The target was an ANR family transcriptional regulator from Pasteurellaceae.

Target sequence: MSFNLHRSKKMNTKQELGIFNRYKHYAEKAARIERAGNYPEAVKLWETAMLNANDKQKKQYEWAKARADFCRRMILKPFRGE

Starting nanobody, numbered sequentially rather than by an antibody scheme: QVQLQESGGGLVQAGGSLRLSCAASGRTSIILPMGWYRQAPGKEREFVATIFSSGVTKYADSVKGRFTISRDNAKNTVYLQMNSLKPEDTAVYYCAAVDKNKYSNFTRAAEIHYWGQGTQVTVSS

The predicted pose of the binder on its target:
């Protein structure tokens, strides 16, 4: 039934891209840690995602770079805002 | 304008160790990761290792477990500790850095923005 194929395809989109997508693995971890407010660890995870972005993942690379930069600013810009 | 200055190259016996240093000066605030490439005679420059100021690292498979990259953020200096050296490690080693404001993946030589002058490492059998 095409419905089951579509649902299986949806559930398997992450696993169908499941040639191991190292970028996505680290970016999803980085996002969770960032949402938890642990900016030093989030920087590390976003930078790891950058290092695992292949030539076809330039937008993903730039996204991770922007998030890492944001997280660095959060570390360096406490209320002491100098 | 970033300047990269390597040191620590030389001649060493197989199985030996060397430590390379690279000091960055100038507009160092625009540097994102720093690291090392190498070029053996007749070969293209190849990625060796990179490190972010956060301490995140990546290594080429050929050096993993033998080489360790580290960084002193206060001195804007990166180090490459090379242990268990082999004749195949003979190359000119280049310090490299990328500009945080440009798309760049440190593992691709064409995307490196700043190079040092190189330091020769020779491993004799």
């Amino acid at each position: 039934m095409s419905f089951n194929l579509h649902r299986s395809k949806k559930m398997n989109t992450k696993q169908e891209l499941g040639i191991f997508n190292r970028y996505k693995h680290y970016a999803e971890k980085a996002a969770r840690i960032e949402r938890a407010g642990n900016y030093p660890e989030a920087v590390k995870l976003w930078e790891t995602a950058m290092l695992n972005a292949n030539d076809k993942q330039k937008k993903q690379y730039e996204w991770a770079k922007a998030r890492a930069d944001f997280c660095r600013r959060m570390i360096l810009k406490p209320f002491r805002g100098e | 304008q970033v300047q990269l200055q390597e040191s620590g190259g030389g001649l060493v016996q197989a199985g030996g160790s060397l430590r390379l240093s690279c000091a960055a000066s100038g507009r160092t605030s625009i540097i994102l990761p720093m690291g090392w490439y190498r070029q053996a005679p007749g070969k293209e420059r190849e990625f060796v290792a990179t490190i972010f100021s956060s301490g995140v690292t990546k290594y080429a498979d050929s050096v993993k477990g033998r080489f360790t990259i580290s960084r002193d953020n206060a001195k804007n200096t990166v180090y490459l500790q090379m242990n268990s050296l082999k004749p195949e490690d003979t190359a000119v080693y280049y310090c490299a850095a990328v500009d945080k404001n440009k798309y760049s993946n440190f593992t691709r030589a064409a995307e490196i923005h700043y190079w040092g002058q190189g330091t020769q490492v020779t491993v004799s059998s």

All structures and binding effects described here were computed, and none was tested experimentally.

Consider Lys102Trp, in the binder's CDR3. Relative to the starting design, it lowered the predicted affinity. Lys102 had formed a hydrogen bond to target Lys65 through its backbone, and tryptophan kept that bond without adding anything for its large ring. The contacts did not explain the loss, and lysine stayed.

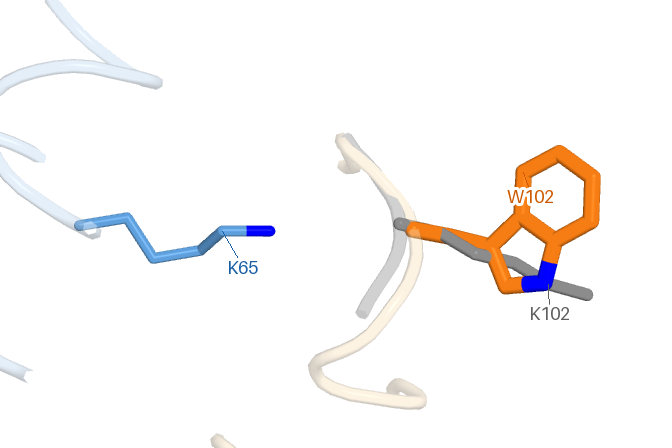
Lys102Trp beside target Lys65, with the old side chain in gray, the new one in orange and the target in blue. Dashes in these pictures mark polar contacts in a single prediction; the description keeps to bonds found in a majority of the models.

The Tyr103His variant seemed, in the model, to bind about as strongly as the starting design. The CDR3 tyrosine had rested against target Lys58, Tyr61 and Glu62, whereas histidine made a hydrogen bond to Glu62. The new polar interaction may have roughly compensated for the lost packing. With no gain to keep, Tyr103 remained.

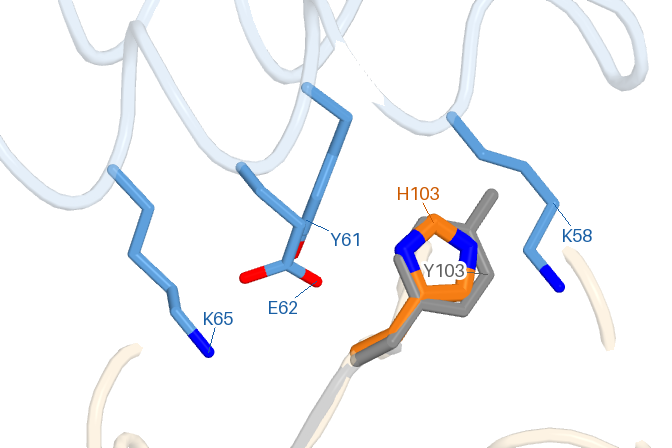
Tyr103His with target Lys58, Tyr61, Glu62 and Lys65.

With Phe52Ile and Arg108His together, the binder's predicted grip was far looser than before. Phe52, in CDR2, had lain against target Glu47, Met50 and Leu51, while Arg108, in CDR3, had formed a salt bridge with target Asp55. The variant could not be placed reliably on the target, so its contacts were unknown. Isoleucine lacks the flat ring and histidine is shorter than arginine and mostly uncharged, so either mutation could have done the damage.

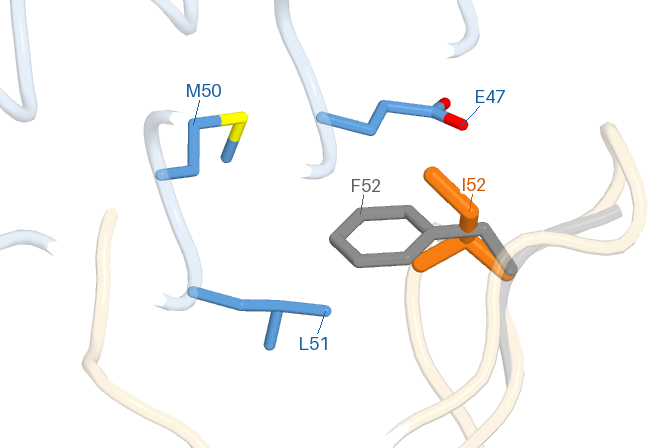
Phe52Ile near target Glu47, Met50 and Leu51, with the variant laid onto the earlier design's pose.

The binder bearing Phe52His alone was predicted to stick far worse than the starting design. Again no trustworthy binding geometry emerged. Histidine is aromatic, but it is smaller and much more polar than phenylalanine, which probably made it a poor partner for the greasy side chains of target Met50 and Leu51.

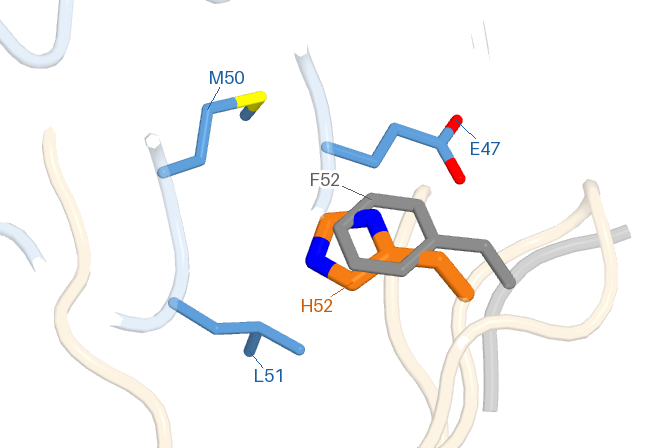
Phe52His with target Glu47, Met50 and Leu51.

Taken alone, Phe52Leu was expected to bind less tightly than the starting design. Leucine still reached target Glu47 and Leu51 but no longer Met50. Binder Ser53 gained hydrogen bonds to target Glu47 and Arg72, while binder Lys58 lost its packing against target Leu51 and binder Ser104 lost its backbone hydrogen bond to target Tyr61. The penalty was milder than with histidine, suggesting that a nonpolar side chain of suitable shape could do part of the phenyl ring's job.

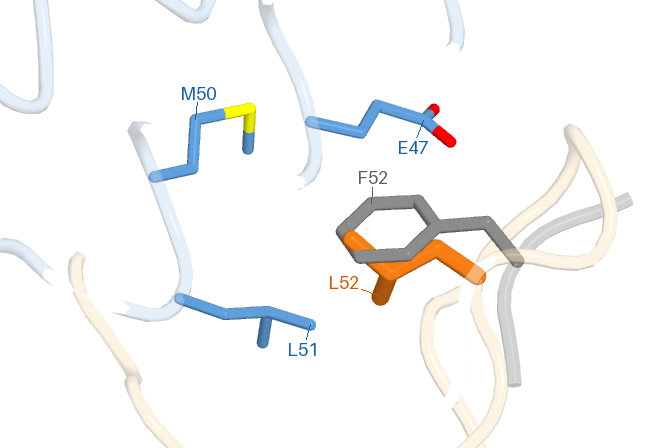
Phe52Leu with target Glu47, Met50 and Leu51.

Next, consider Phe52Lys with Tyr103Leu. The computed affinity fell far below that of the starting design, and the model gave no dependable arrangement of the complex. The pair put a charge where Phe52 had met target Met50 and Leu51, and removed the ring that had lain along target Lys58, Tyr61 and Glu62. Burying a lysine is usually costly, although the effects of the two mutations could not be separated.

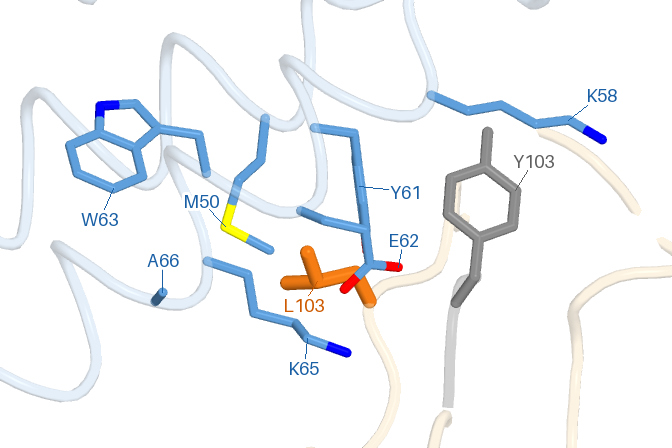
Tyr103Leu, with the variant laid onto the earlier design's pose, among target residues including Lys58, Tyr61, Glu62 and Lys65.

The Asn105Ile variant appeared, by prediction, to bind more strongly than the starting design. In CDR3, Asn105 had made a hydrogen bond to the backbone of target Ala53, in a loop between helices. Isoleucine gave that up and settled against the neighboring Asn54. A surface hydrogen bond competes with water and may be worth little, so covering part of the loop with a nonpolar side chain was plausibly the better trade. Asn105Ile was carried forward in the best design so far.

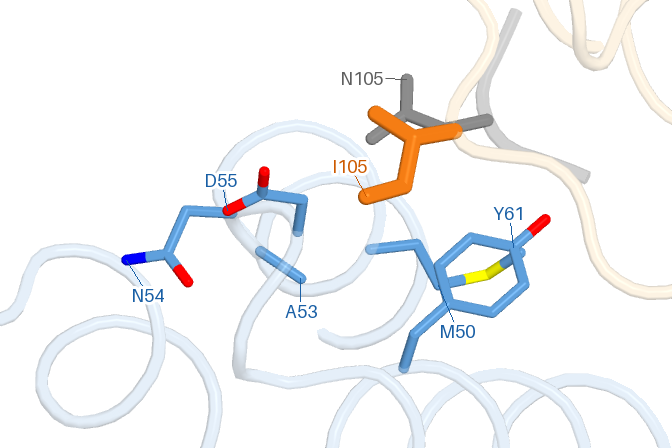
Asn105Ile with target Met50, Ala53, Asn54, Asp55 and Tyr61.

When Phe52Ser and Thr57Gln were added to that design, the modeled grip became far looser. Ser52 touched target Glu47 and hydrogen-bonded to it, but did not reach Met50 or Leu51. Nearby in CDR2, Thr57 had only grazed target Leu51, and glutamine found no lasting partner. Binder Val56 and Ile105 picked up contacts with target Thr48 and Asp55, respectively, while binder Leu32 and Lys102 let go of target Lys65. Losing the phenyl ring was the likelier cause given the earlier single mutations, but this pair did not isolate it.

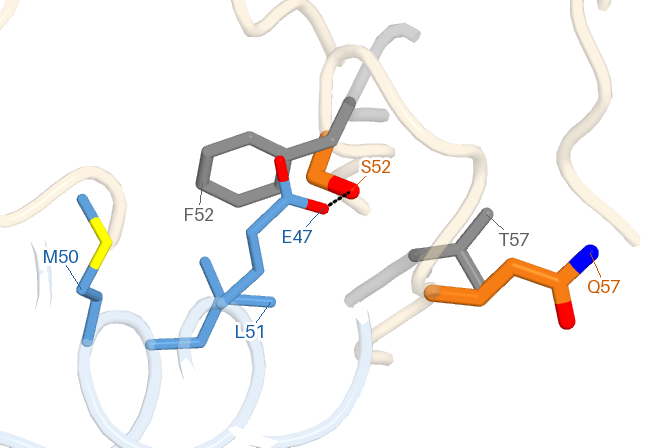
Phe52Ser and Thr57Gln with target Glu47, Met50 and Leu51.

The binder bearing His113Asp was predicted to stick far worse than the best design so far. Neither residue at this CDR3 position made a stable contact with the target, although the backbone hydrogen bond from binder Lys102 to target Lys65 disappeared. That hardly explained so large a drop. The added negative charge may have altered how the loop sat.

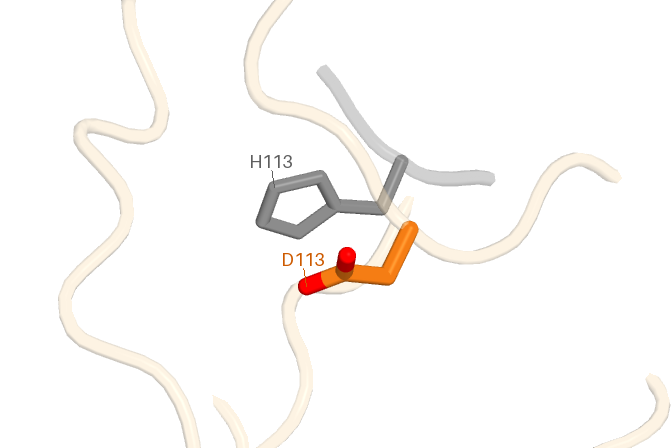
His113Asp, with no target residue close enough to be drawn.

On its own, Ile105Pro was expected to bind less tightly than the best design so far. Isoleucine had nestled against target Asn54, whereas proline only brushed target Leu51 and Tyr61. Being nonpolar was apparently not enough at this position. Proline's side chain curls back onto its own backbone, which may have cost both reach and a suitable loop shape, and Ile105 stayed.

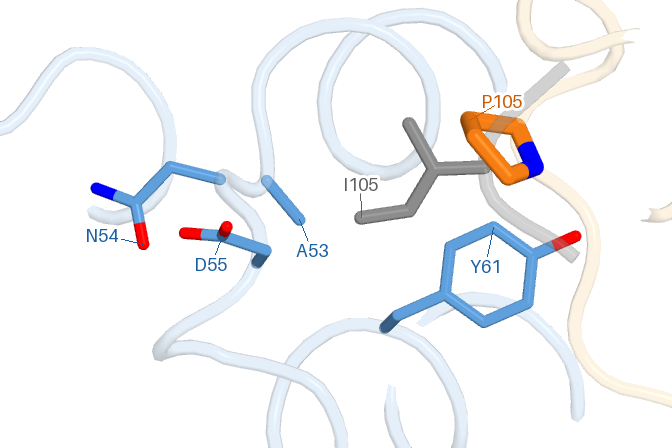
Ile105Pro with target Ala53, Asn54, Asp55 and Tyr61.

Now consider Phe52Trp with Asn101Val. Relative to the best design so far, the predicted affinity was greatly lowered. Tryptophan kept the contacts with target Glu47, Met50 and Leu51 and also reached Tyr61, while in CDR3 valine lost the faint touch that Asn101 had on target Lys65. Binder Ser53 gained hydrogen bonds to target Glu47 and Arg72, and binder Ser54 met target Val43. Against that, binder Lys58 and Arg108 stopped packing against target Leu51 and Asp55, respectively, and binder Lys102 lost its bond to target Lys65. The bigger ring may have shifted the rest of the interface, though Asn101Val could also have been responsible.

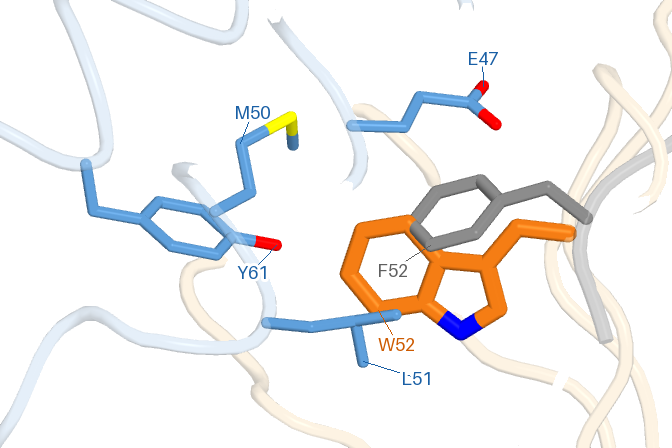
Phe52Trp with target Glu47, Met50, Leu51 and Tyr61.

The variant combining Val56Glu and Tyr103Trp seemed, in the model, to bind far less strongly than the best design so far. It had no reliable docked position from which to read new contacts. Val56, in CDR2, had leaned on target Lys44. A glutamate might pair with that lysine, but it would also sit near the like charge of target Glu47, and tryptophan might have crowded the site of Tyr103 beside target Tyr61. Neither possibility was tested separately.

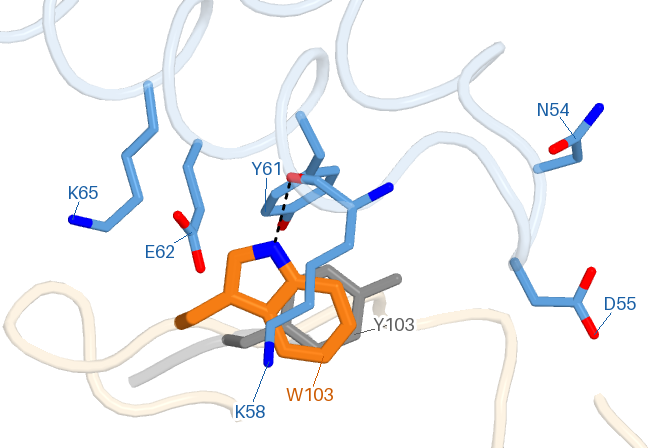
Tyr103Trp with target Asn54, Asp55, Lys58, Tyr61, Glu62 and Lys65.

The Ser104Val variant's computed grip was far looser than before. This CDR3 serine had made a backbone hydrogen bond to target Tyr61, a residue that valine merely skimmed. Binder Ile105 gained contact with target Asp55, and binder Phe106 with target Leu51 and Tyr61, but binder Lys102 lost its bond to target Lys65 and binder Arg108 its packing against Asp55. Valine branches close to the backbone and restricts its angles, so it probably disturbed a loop conformation that serine allowed.

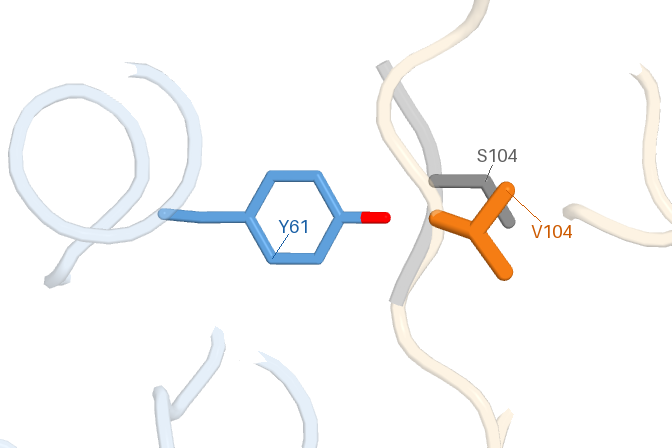
Ser104Val beside target Tyr61.

The binder bearing Tyr103Arg was predicted to stick worse than the best design so far. Of the tyrosine's partners on the target, Lys58, Tyr61 and Glu62, arginine kept only Glu62, and it formed no salt bridge there. Unlike histidine, it seemed to get no hydrogen bond in return for the lost packing, and the target's nearby lysines may have disfavored its charge.

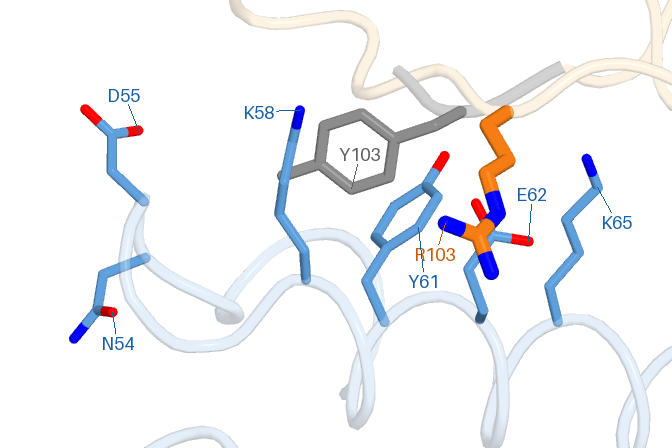
Tyr103Arg with target Asn54, Asp55, Lys58, Tyr61, Glu62 and Lys65.

Taken alone, Arg108Pro was expected to bind far less tightly than the best design so far. Arginine had both lain against target Asp55 and paired with its charge, and with proline the complex could not be modeled with confidence. Proline removes the positive charge and also constrains the backbone, so the lost salt bridge, a distorted CDR3 or both could have been at fault.

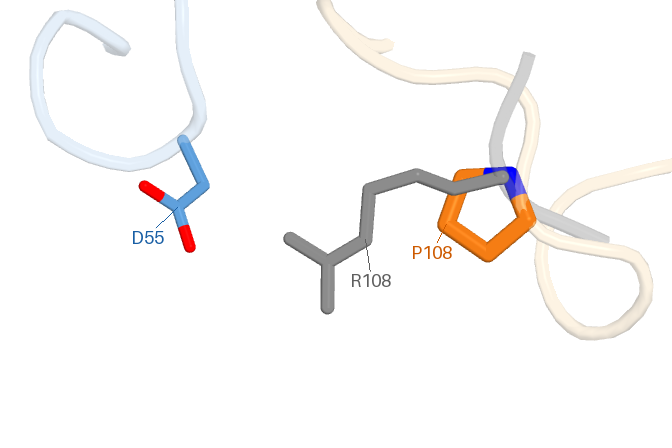
Arg108Pro with target Asp55.

Consider Ser53Trp, in CDR2. Relative to the best design so far, it raised the predicted affinity. Serine had had no persistent partner, whereas tryptophan spread across target Val43, Arg72, Ile75 and Leu76. Its broad ring probably suited this helical surface because it could cover the aliphatic side chains while lying along the arginine. Binder Ser54 also gained contacts with target Val43 and Lys44 and a backbone hydrogen bond to Glu47, though binder Arg108 lost its close packing against target Asp55. Ser53Trp was carried forward alongside Asn105Ile.

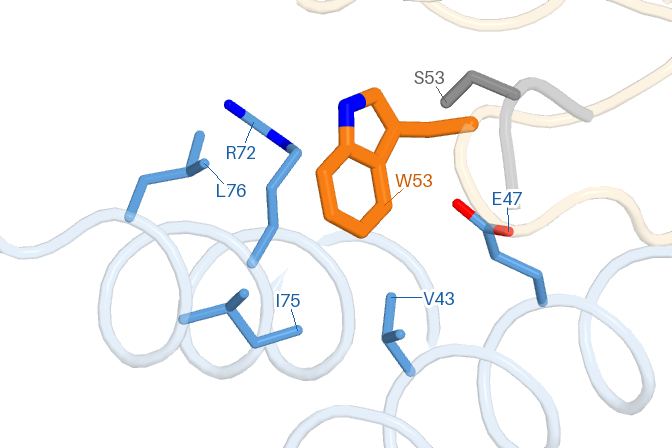
Ser53Trp with target Val43, Glu47, Arg72, Ile75 and Leu76.

The variant with Lys58Leu in the binder's CDR2 appeared, by prediction, to bind less strongly than this new best design. Both lysine and leucine rested against target Leu51, so the contacts offered no clear explanation. Lysine's long carbon chain may already have supplied the nonpolar surface needed while leaving its charged tip in water. Lysine was retained.

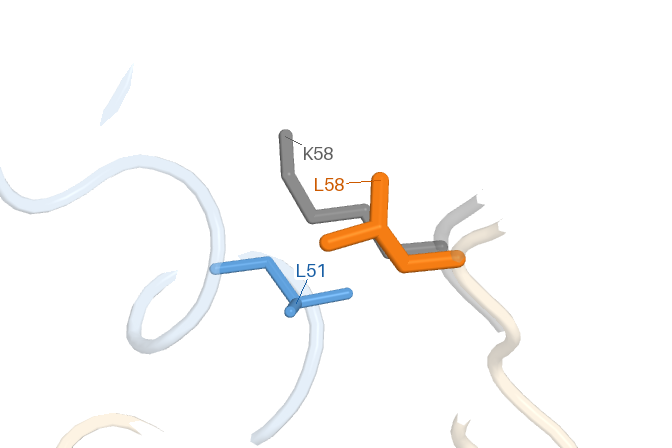
Binder mutation Lys58Leu beside target Leu51.

With Ser29Phe and Tyr103Pro together, the predicted grip was tighter than before. Position 29, in CDR1, made no sustained contact with the target as either residue. Pro103 kept target Lys58 and Tyr61, gave up Glu62 and reached the target loop at Ala53, Asn54 and Asp55. Binder Ile31, Val56 and Asn101 gained contacts with target Arg72, Glu47 and Tyr61, respectively. Binder Lys100 lost a backbone hydrogen bond to target Lys65 and a salt bridge to Asp69, but also escaped the like charge of Arg72. Proline may have reseated CDR3 against the target loop, although neither mutation was tried alone and so neither could take the credit. Both were kept.

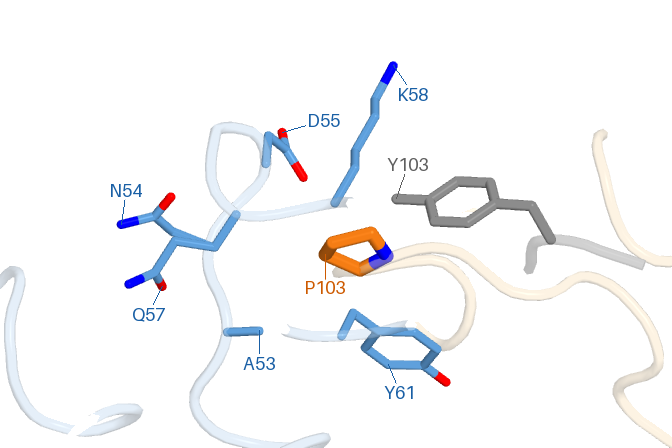
Tyr103Pro with target Ala53, Asn54, Asp55, Gln57, Lys58 and Tyr61, with the old binder laid onto the new pose.

The best design overall carried Ser29Phe, Ser53Trp, Tyr103Pro and Asn105Ile. It was predicted to bind far better than the starting nanobody, and its interface was modeled with confidence.

Final sequence: QVQLQESGGGLVQAGGSLRLSCAASGRTFIILPMGWYRQAPGKEREFVATIFWSGVTKYADSVKGRFTISRDNAKNTVYLQMNSLKPEDTAVYYCAAVDKNKPSIFTRAAEIHYWGQGTQVTVSS

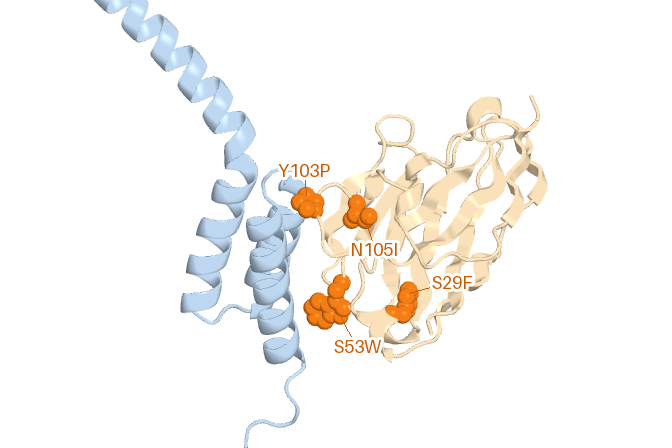
The whole final complex, with the target in pale blue, the binder in pale orange and the side chains that differ from the start as orange spheres.

The predictions favored a binder that covered the target's nonpolar helical surfaces with aromatic residues from CDR2. Position 52 did best as phenylalanine, against target Glu47, Met50 and Leu51, and position 53 as tryptophan, against target Val43, Arg72, Ile75 and Leu76. Around them, binder Ser54 hydrogen-bonded to target Glu47, binder Val56 met target Lys44 and Glu47, and binder Lys58 was preferred to leucine beside target Leu51.

In CDR3, the favored arrangement had a compact proline at 103 against the target loop and Tyr61, seen only together with Ser29Phe. It also kept a small serine at 104 and a positive arginine at 108, which ended up making a hydrogen bond and a salt bridge, respectively, to target Asp55. Binder Asn101 lay against target Tyr61 and Lys65, and binder Phe106 against target Leu51. Isoleucine at 105 helped when introduced, although it was not among the final design's main contacts.

The predictions argued against replacing binder Phe52, and against tryptophan at 102, arginine at 103, valine at 104, proline at 105 or 108, and aspartate at 113. They also suggested judging a mutation by the whole interface, since several variants gained contacts in one place, lost them in another and came out with weaker predicted binding.